Antibody variants against a Rhizobium cremeum DUF3572 protein

An arginine on one helix of the Rhizobium cremeum DUF3572 domain-containing protein marked the site, with a lysine one turn away and a hydrophobic patch alongside. The binder was an antibody Fv. All structures and binding effects here were computed, and would need experiments to confirm them.

Target sequence: MKNSNIGVPAEETAVSVLTWLAGEPDMFGRFLALSGTRPDQLRQSIKDPAFLAGMLDFLMAHEPTLLAFCEATGTAPEDVVRASQHYTGPTLGSGEY

Starting antibody: VH: EVQLVQSGAEVKKPGESLKISCKGSGYSSTIRPIGWVRQMPGKGLEWMGIIDLNNSQIRYSPSFQGQVTISADKSISTAYLQWSSLKASDTAMYYCARLEELLFAFDFWGQGTLVTVSS VL: DIVMTQSPDSLAVSLGERATINCKSSQSVLHSNLQLDLLAWYQQKPGQPPKLLIYWADDRASGVPDRFSGSGSGTDFTLTISSLQAEDVAVYYCQQGLGYPPTFGQGTKVEIK

Predicted starting complex, target first:
């Protein structure tokens, strides 16, 4: 099958990243520190699109980490990019994210 | 709409093989792990194992390791549960269920496949 | 294996009254990184597959009436049906999702008194 343009919904990709990252003690801690998220805020934060956007940016900022995630989960890197674009929201006429 | 449809009831004799199926529809069911749960007559729920359709990784409950084979055909969004040689003690209802990974819980369940093994 | 123990095994409650089901795990089901108790509740009506009611100990799944509530943390959890309805006659199961393998309680049958 050569055409899979529809792809995985961004929300499902974001959940996959979150559950993978939460299994990485040191890396998850670094992400929380960078995002300013305290552990007691997580229940609310994991439902927040802004938190998920920051998580995807964190993953994409370091190519070896992104590749490790993709290998571990069977996720295509373009699905992660598409999820990141979804959470930054479309801005009409803008090339910025 | 997410839907899991299982193959029909089976009546088998000890020693026969069997492969039952669980077909998912709806986008989410094709990329989420599918688990198998046994319910013996009048008894509770027992997790048997799970397959991740994205990477084809399979994990078995220790109680079911070597007793059944879990597999999938991703191209038709179908998971399978298979026995090479059925025993009378395999008589049970078998459910497939989708794991919602963030919830760590099974949010959609198939209708069940009743397997009866008797001489 | 994390052992999940429910009490009582069966419960008879008058229509409109409160039903309370307890679930105890042999060890904590708190996911330390996510800070979530990975405890779910299921309803299984006669002749039907299980249906998810509650996840993360106290969040209701979509479409679940608000008379169903979950509470507890760590090892001790409770499902409460605040005003029992006829359609709530079922067996209820708790399930932990932290440990491998995931495990279910033995079930609690709820009946009309």

H: and L: denote the antibody's heavy and light chains, target residues carry no prefix, and numbering is sequential along each chain. Each mutant was built on and compared with the reference, the best design up to that point.

In the starting model, L:Asp58, L:Asp59, L:Leu36 and L:Trp56 surrounded that arginine, Arg43. Light-chain CDR1 covered Ala22 and its neighbors, H:Leu102 lay against Val15, Leu18 and Ile46, and heavy-chain CDR1 reached Glu12.

The first mutant combined H:Tyr27 to Val with H:Asn55 to Tyr and came out behind in the prediction. The tyrosine had rested on Pro9, and the asparagine in CDR2 had hydrogen-bonded to the Ala72 backbone. The mutant could not be placed reliably, so either loss might have mattered.

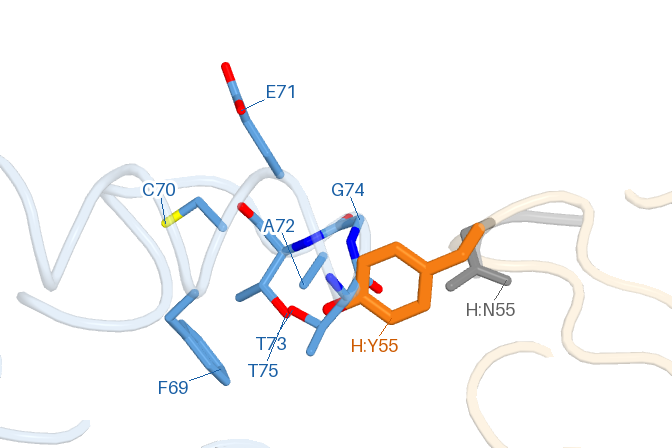
H:Asn55 to Tyr on the reference pose near Ala72 and Thr73, with the old side chain gray, the new one orange and target residues blue. These views use one predicted model apiece and draw its polar contacts as dashes; some don't hold up in repeat predictions, and the text doesn't count them.

Swapping L:His31 to Trp and L:Leu34 to Phe was computed to be strongly unfavorable. Both original residues had packed against Ala22, the leucine also against Leu18. No dependable pose emerged; the larger rings may have crowded a close-fitting surface.

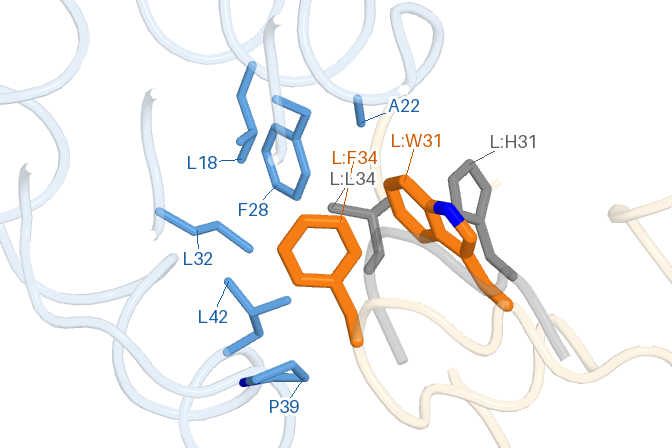
L:His31 to Trp and L:Leu34 to Phe on the reference pose beside Leu18, Ala22 and Phe28.

With L:Asp59 to Glu and L:Gly99 to Glu, the antibody was predicted to bind more tightly, and this became the reference. The aspartate had formed salt bridges with Arg43 and Lys47. The longer glutamate bridged only Arg43 in this model, but also packed against it. Position 99 in CDR3 stayed clear of the target, while L:Gln35 lost its packing on Pro39 and L:Trp56 its backbone hydrogen bond to Arg43. A better fit to the arginine was plausible, though neither swap was isolated.

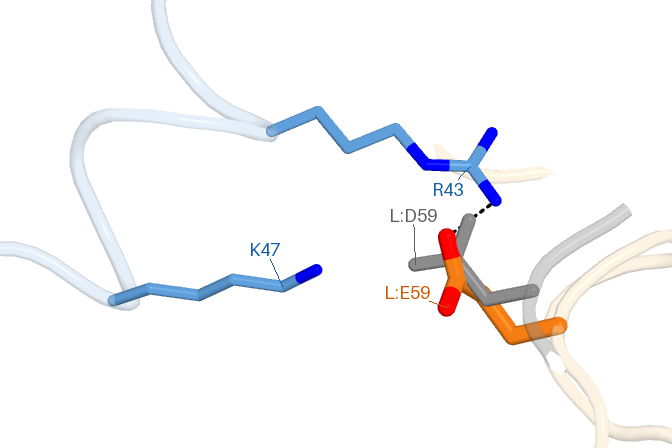
L:Asp59 to Glu with Arg43 and Lys47.

H:Phe104 to Asn, paired with L:Leu34 to Phe, fell far behind in the prediction. The CDR3 phenylalanine had only grazed Thr19, whereas the leucine had packed on Ala22. The new complex was too uncertain to interpret, but the recurrence of L:Phe34 made it a suspect.

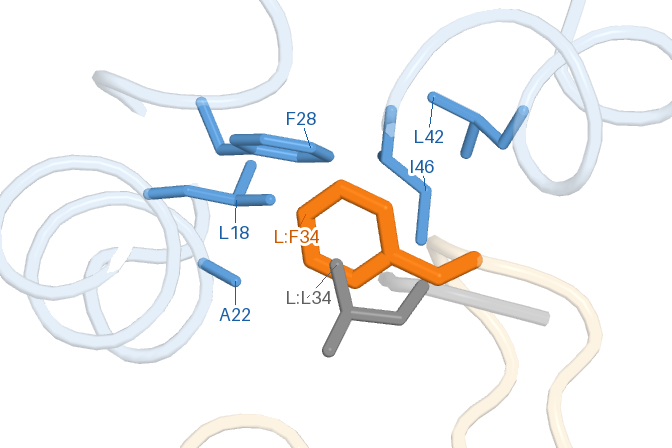
L:Leu34 to Phe on the reference pose near Leu18, Ala22 and Ile46.

L:Leu34 to Gly with L:Asp58 to Arg was predicted to be highly deleterious. Glycine removed the side chain covering Ala22, and arginine put a positive charge where aspartate had paired with Arg43. Lost packing and repulsion were both possible causes, with no trustworthy pose to distinguish them.

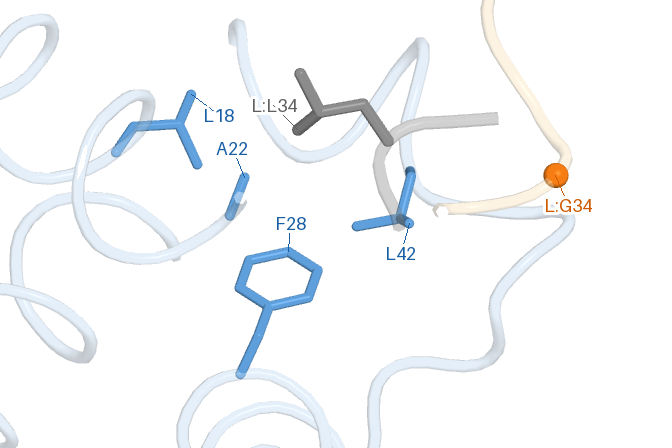
L:Leu34 to Gly on the reference pose beside Leu18 and Ala22.

The swaps H:Ile31 to Val and H:Arg32 to Asn were predicted to be neutral and were not kept. The isoleucine had brushed Met1, and valine brushed Val8 and Glu12 instead. H:Arg32, salt-bridged to Glu12 at the start, only skimmed it in this reference, as did asparagine. Apparently there was little to lose.

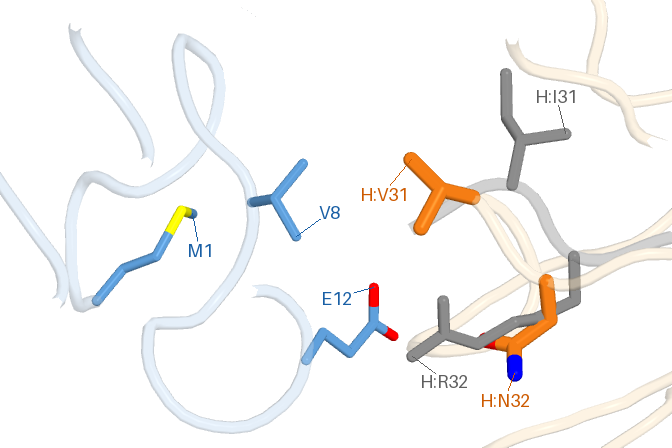
H:Ile31 to Val and H:Arg32 to Asn with Met1, Val8 and Glu12.

A mutant carrying L:Leu36 to Asp and L:Glu59 to Asp was predicted to bind much more weakly, and had no well-defined pose. Both old side chains had packed on Arg43, with the glutamate also pairing with its charge. Since the starting design had accommodated L:Asp59, suspicion fell more on losing the leucine's nonpolar surface.

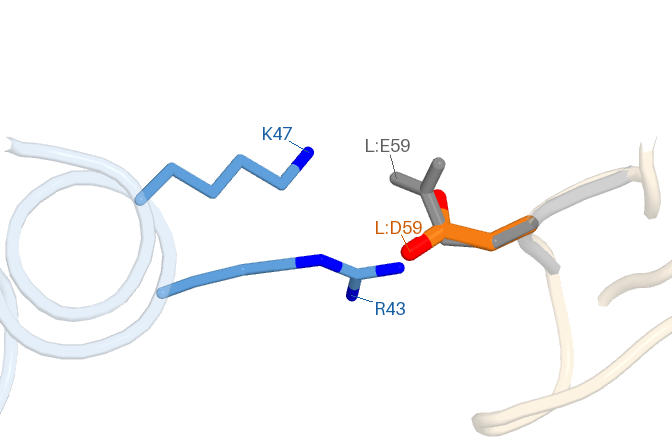
L:Glu59 to Asp on the reference pose near Arg43 and Lys47.

H:Tyr27 to Val together with H:Leu99 to Tyr came out ahead in the prediction and was carried forward. Neither position, in CDR1 and CDR3 respectively, held a steady target contact before or after, and H:Asn55 lost its hydrogen bond to the Ala72 backbone. The contacts did not explain the gain. The valine was evidently tolerated here, hinting that H:Tyr55 had been the first mutant's problem.

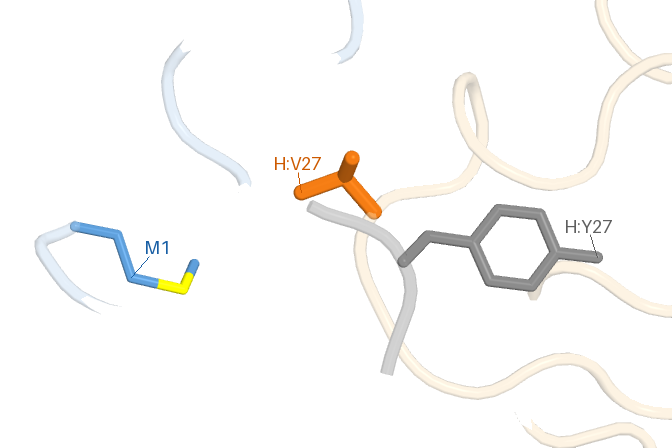
H:Tyr27 to Val near Met1, with the old binder overlaid on the new pose.

Changing L:Leu36 to Lys and L:Glu59 to Asp was computed to be very unfavorable. The leucine had lain against Arg43, and in this reference the glutamate bridged Lys47. No convincing complex was found. Lysine would have brought positive charge to an already basic patch, while the shorter acid may have had trouble reaching it.

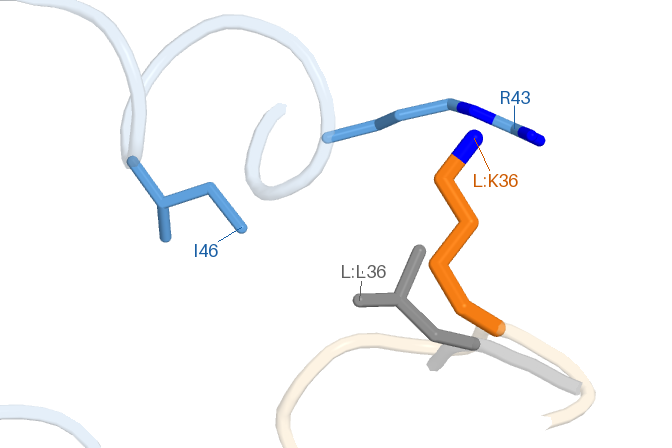
L:Leu36 to Lys on the reference pose beside Arg43 and Ile46.

For H:Asn55 to Thr with L:Leu36 to Glu, the prediction was weaker binding. The asparagine had hydrogen-bonded to the Thr73 backbone and packed on Gly74; threonine merely packed on Thr73. Glutamate traded the leucine's packing for a salt bridge to Arg43. Meanwhile H:Leu102 shifted from Ile46 to Leu18, and L:Trp56 came away from Lys47. The added ion pair apparently did not make up for the losses.

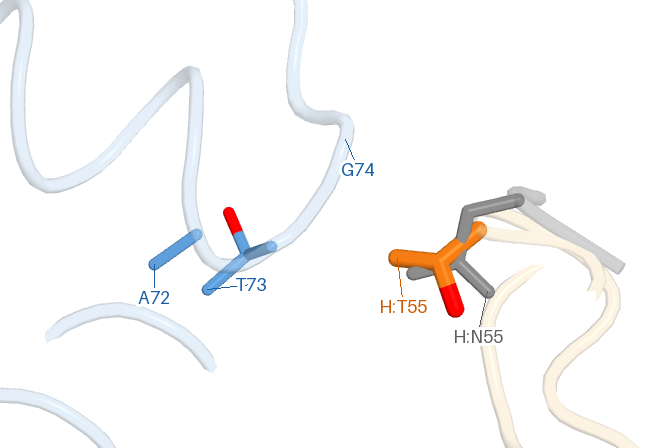
H:Asn55 to Thr near Ala72, Thr73 and Gly74, with the old binder overlaid on the new pose.

H:Pro33 to Phe plus H:Leu103 to Tyr was predicted to be beneficial, and the mutant took over as the reference. Neither position contacted the target consistently, before or after, but their neighbors changed. H:Arg32 gained hydrogen bonds to Ser16 and the Thr73 backbone, and H:Glu101 gained one to Ser16. H:Asn55 lost its bond to Thr73, and H:Leu102 its packing on Ile46. The aromatic residues may have acted indirectly by reshaping CDR1 and CDR3.

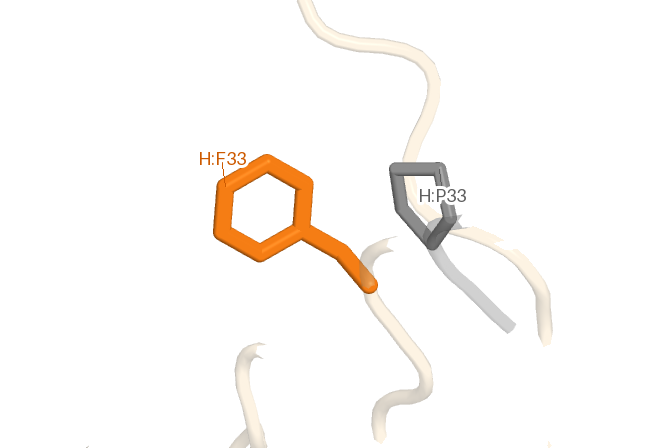
H:Pro33 to Phe, with no target residue near enough to be drawn.

H:Arg32 to Thr and L:Leu34 to Ser together finished far behind in the prediction, without a credible pose. Threonine was probably too short to keep the arginine's bonds to Ser16 and Thr73, and small, polar serine was a poor substitute for leucine against Leu18 and Ala22.

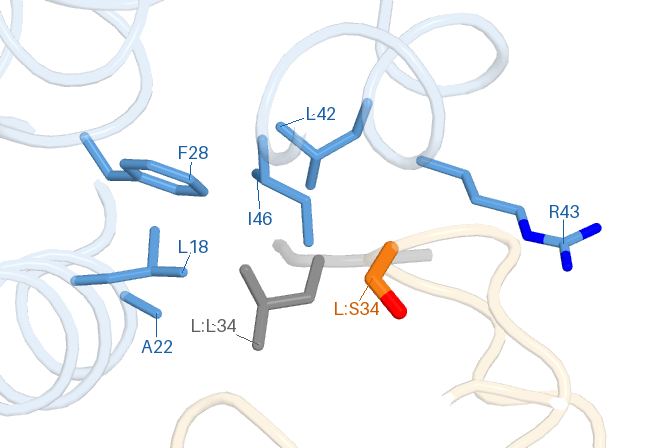
L:Leu34 to Ser beside Leu18, Ala22 and Phe28.

The pairing of H:Ser28 to Phe with H:Asn54 to Glu was computed to be unfavorable. Position 28 had no lasting contact in either form. The asparagine had lightly touched the stretch from Thr73 to Thr75, whereas glutamate grazed Val8, and H:Asn55 regained its Thr73 backbone bond. These small shifts left the decline unexplained.

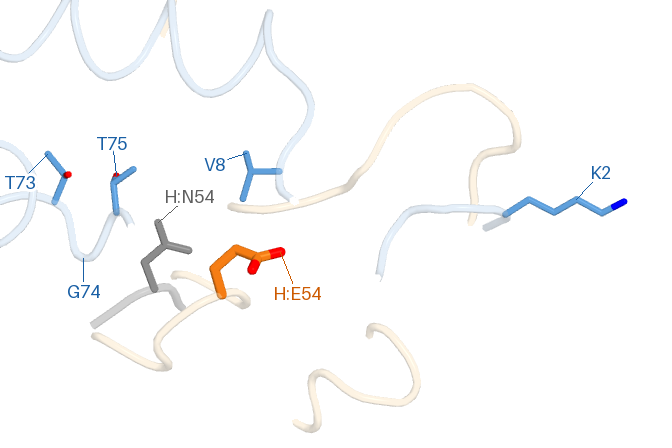
H:Asn54 to Glu with Val8, Thr73, Gly74 and Thr75.

H:Gln57 to Asn and H:Glu100 to Ala left predicted binding about the same, so the reference stood. Position 57 remained off the target, and alanine gave up only a glancing contact with Val15, consistent with minor roles for both.

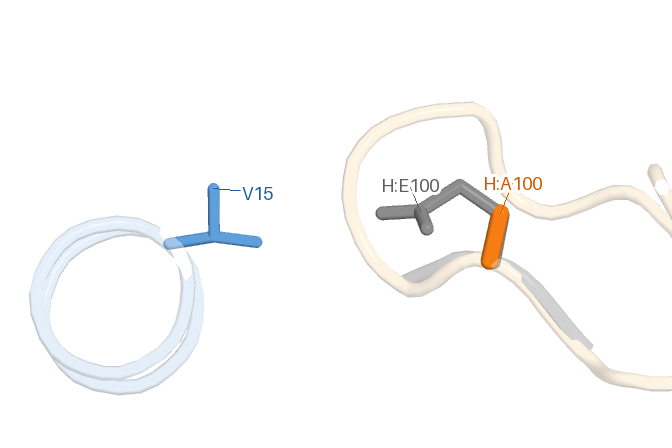
H:Glu100 to Ala near Val15.

H:Ser29 to Arg with L:Asp58 to Trp was neutral in the prediction and was set aside. Like serine, the arginine only brushed Glu12. Tryptophan replaced the salt bridge to Arg43 with packing, and L:Trp56 recovered its backbone hydrogen bond there. An aromatic ring can lie favorably against arginine, which may have offset the lost charge.

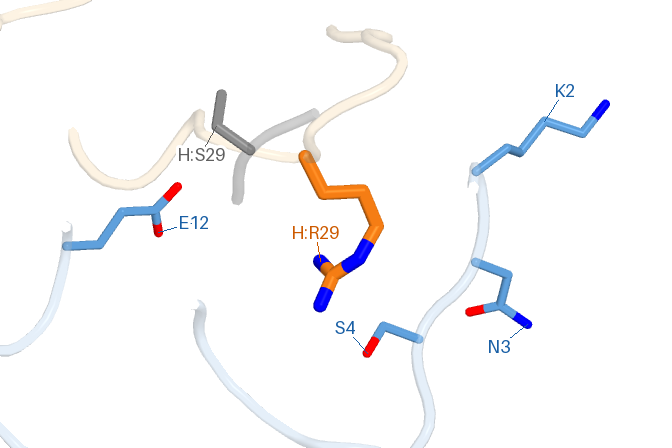
H:Ser29 to Arg with Lys2, Asn3, Ser4 and Glu12.

Combining H:Asn54 to His with L:Leu34 to Phe was predicted to weaken binding greatly. Histidine packed on Val8 in place of the light contacts around Gly74. Phenylalanine kept Leu18 and Ala22 and also reached Thr19 and Ile46. H:Asn55 bonded to the Thr73 backbone and H:Glu101 packed on Val15, but L:Glu59 lost its bridge to Lys47. Broader contact brought no predicted benefit, perhaps because the ring displaced the neighboring light-chain loop.

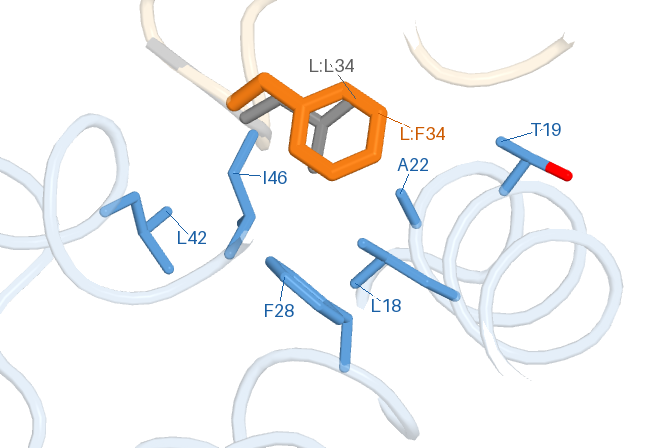
L:Leu34 to Phe among Leu18, Thr19, Ala22 and Ile46.

H:Arg32 to Met alongside L:Leu36 to Lys was predicted to be severely deleterious, and the pose was unresolved. Methionine could not supply the arginine's hydrogen bonds to Ser16 and Thr73, and lysine again replaced the leucine packing on Arg43 with a like charge. Either could have contributed.

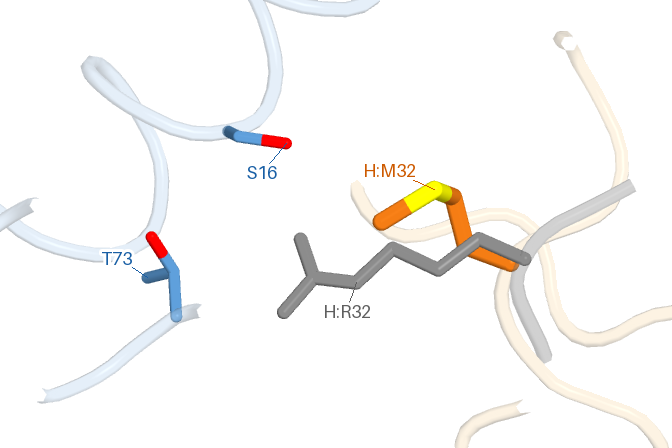
H:Arg32 to Met on the reference pose with Ser16 and Thr73.

The best design overall was the reference established by H:Phe33 and H:Tyr103, which also carried H:Val27, H:Tyr99, L:Glu59 and L:Glu99. It came out far ahead of the start in the prediction, with a moderately confident interface.

Final antibody: VH: EVQLVQSGAEVKKPGESLKISCKGSGVSSTIRFIGWVRQMPGKGLEWMGIIDLNNSQIRYSPSFQGQVTISADKSISTAYLQWSSLKASDTAMYYCARYEELYFAFDFWGQGTLVTVSS VL: DIVMTQSPDSLAVSLGERATINCKSSQSVLHSNLQLDLLAWYQQKPGQPPKLLIYWADERASGVPDRFSGSGSGTDFTLTISSLQAEDVAVYYCQQGLEYPPTFGQGTKVEIK

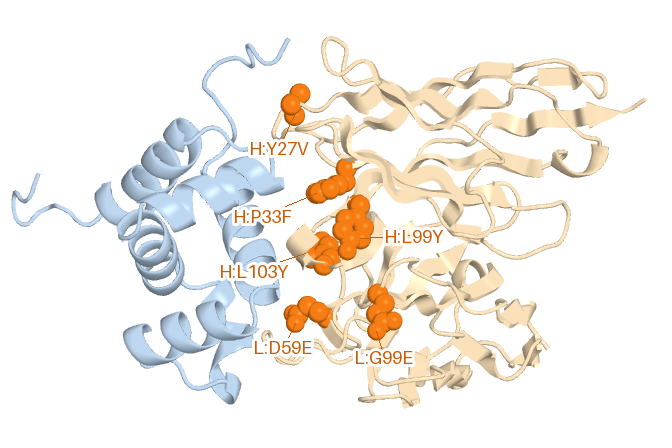
The final complex, with the target pale blue, the antibody pale orange and side chains changed from the start as orange spheres.

At the basic patch, the predictions favored acids combined with nonpolar packing. L:Glu59 bridged Arg43 and Lys47, L:Asp58 bridged Arg43, L:Leu36 lay against it, and L:Trp56 covered Arg43, Ile46 and Lys47. Tryptophan appeared acceptable at L:58. At the hydrophobic patch they favored a medium-sized aliphatic residue, L:Leu34, on Leu18 and Ala22, flanked by L:His31, L:Asn33 bonding to the Ala22 backbone, and L:Gln35 on Pro39.

On the heavy chain, the favored design used hydrogen-bonding groups: H:Arg32 to Ser16 and Thr73, H:Glu101 to Ser16 and Thr19, and the H:Thr30 backbone to Glu12. H:Leu102 and H:Phe104 packed on Val15 and Thr19, with aromatic residues at H:33 and H:103 as possible indirect support.

Although swaps were always paired, the predictions consistently disfavored mutants with a larger, smaller or polar residue at L:34, a charge of either sign at L:36, or a positive charge added beside Arg43.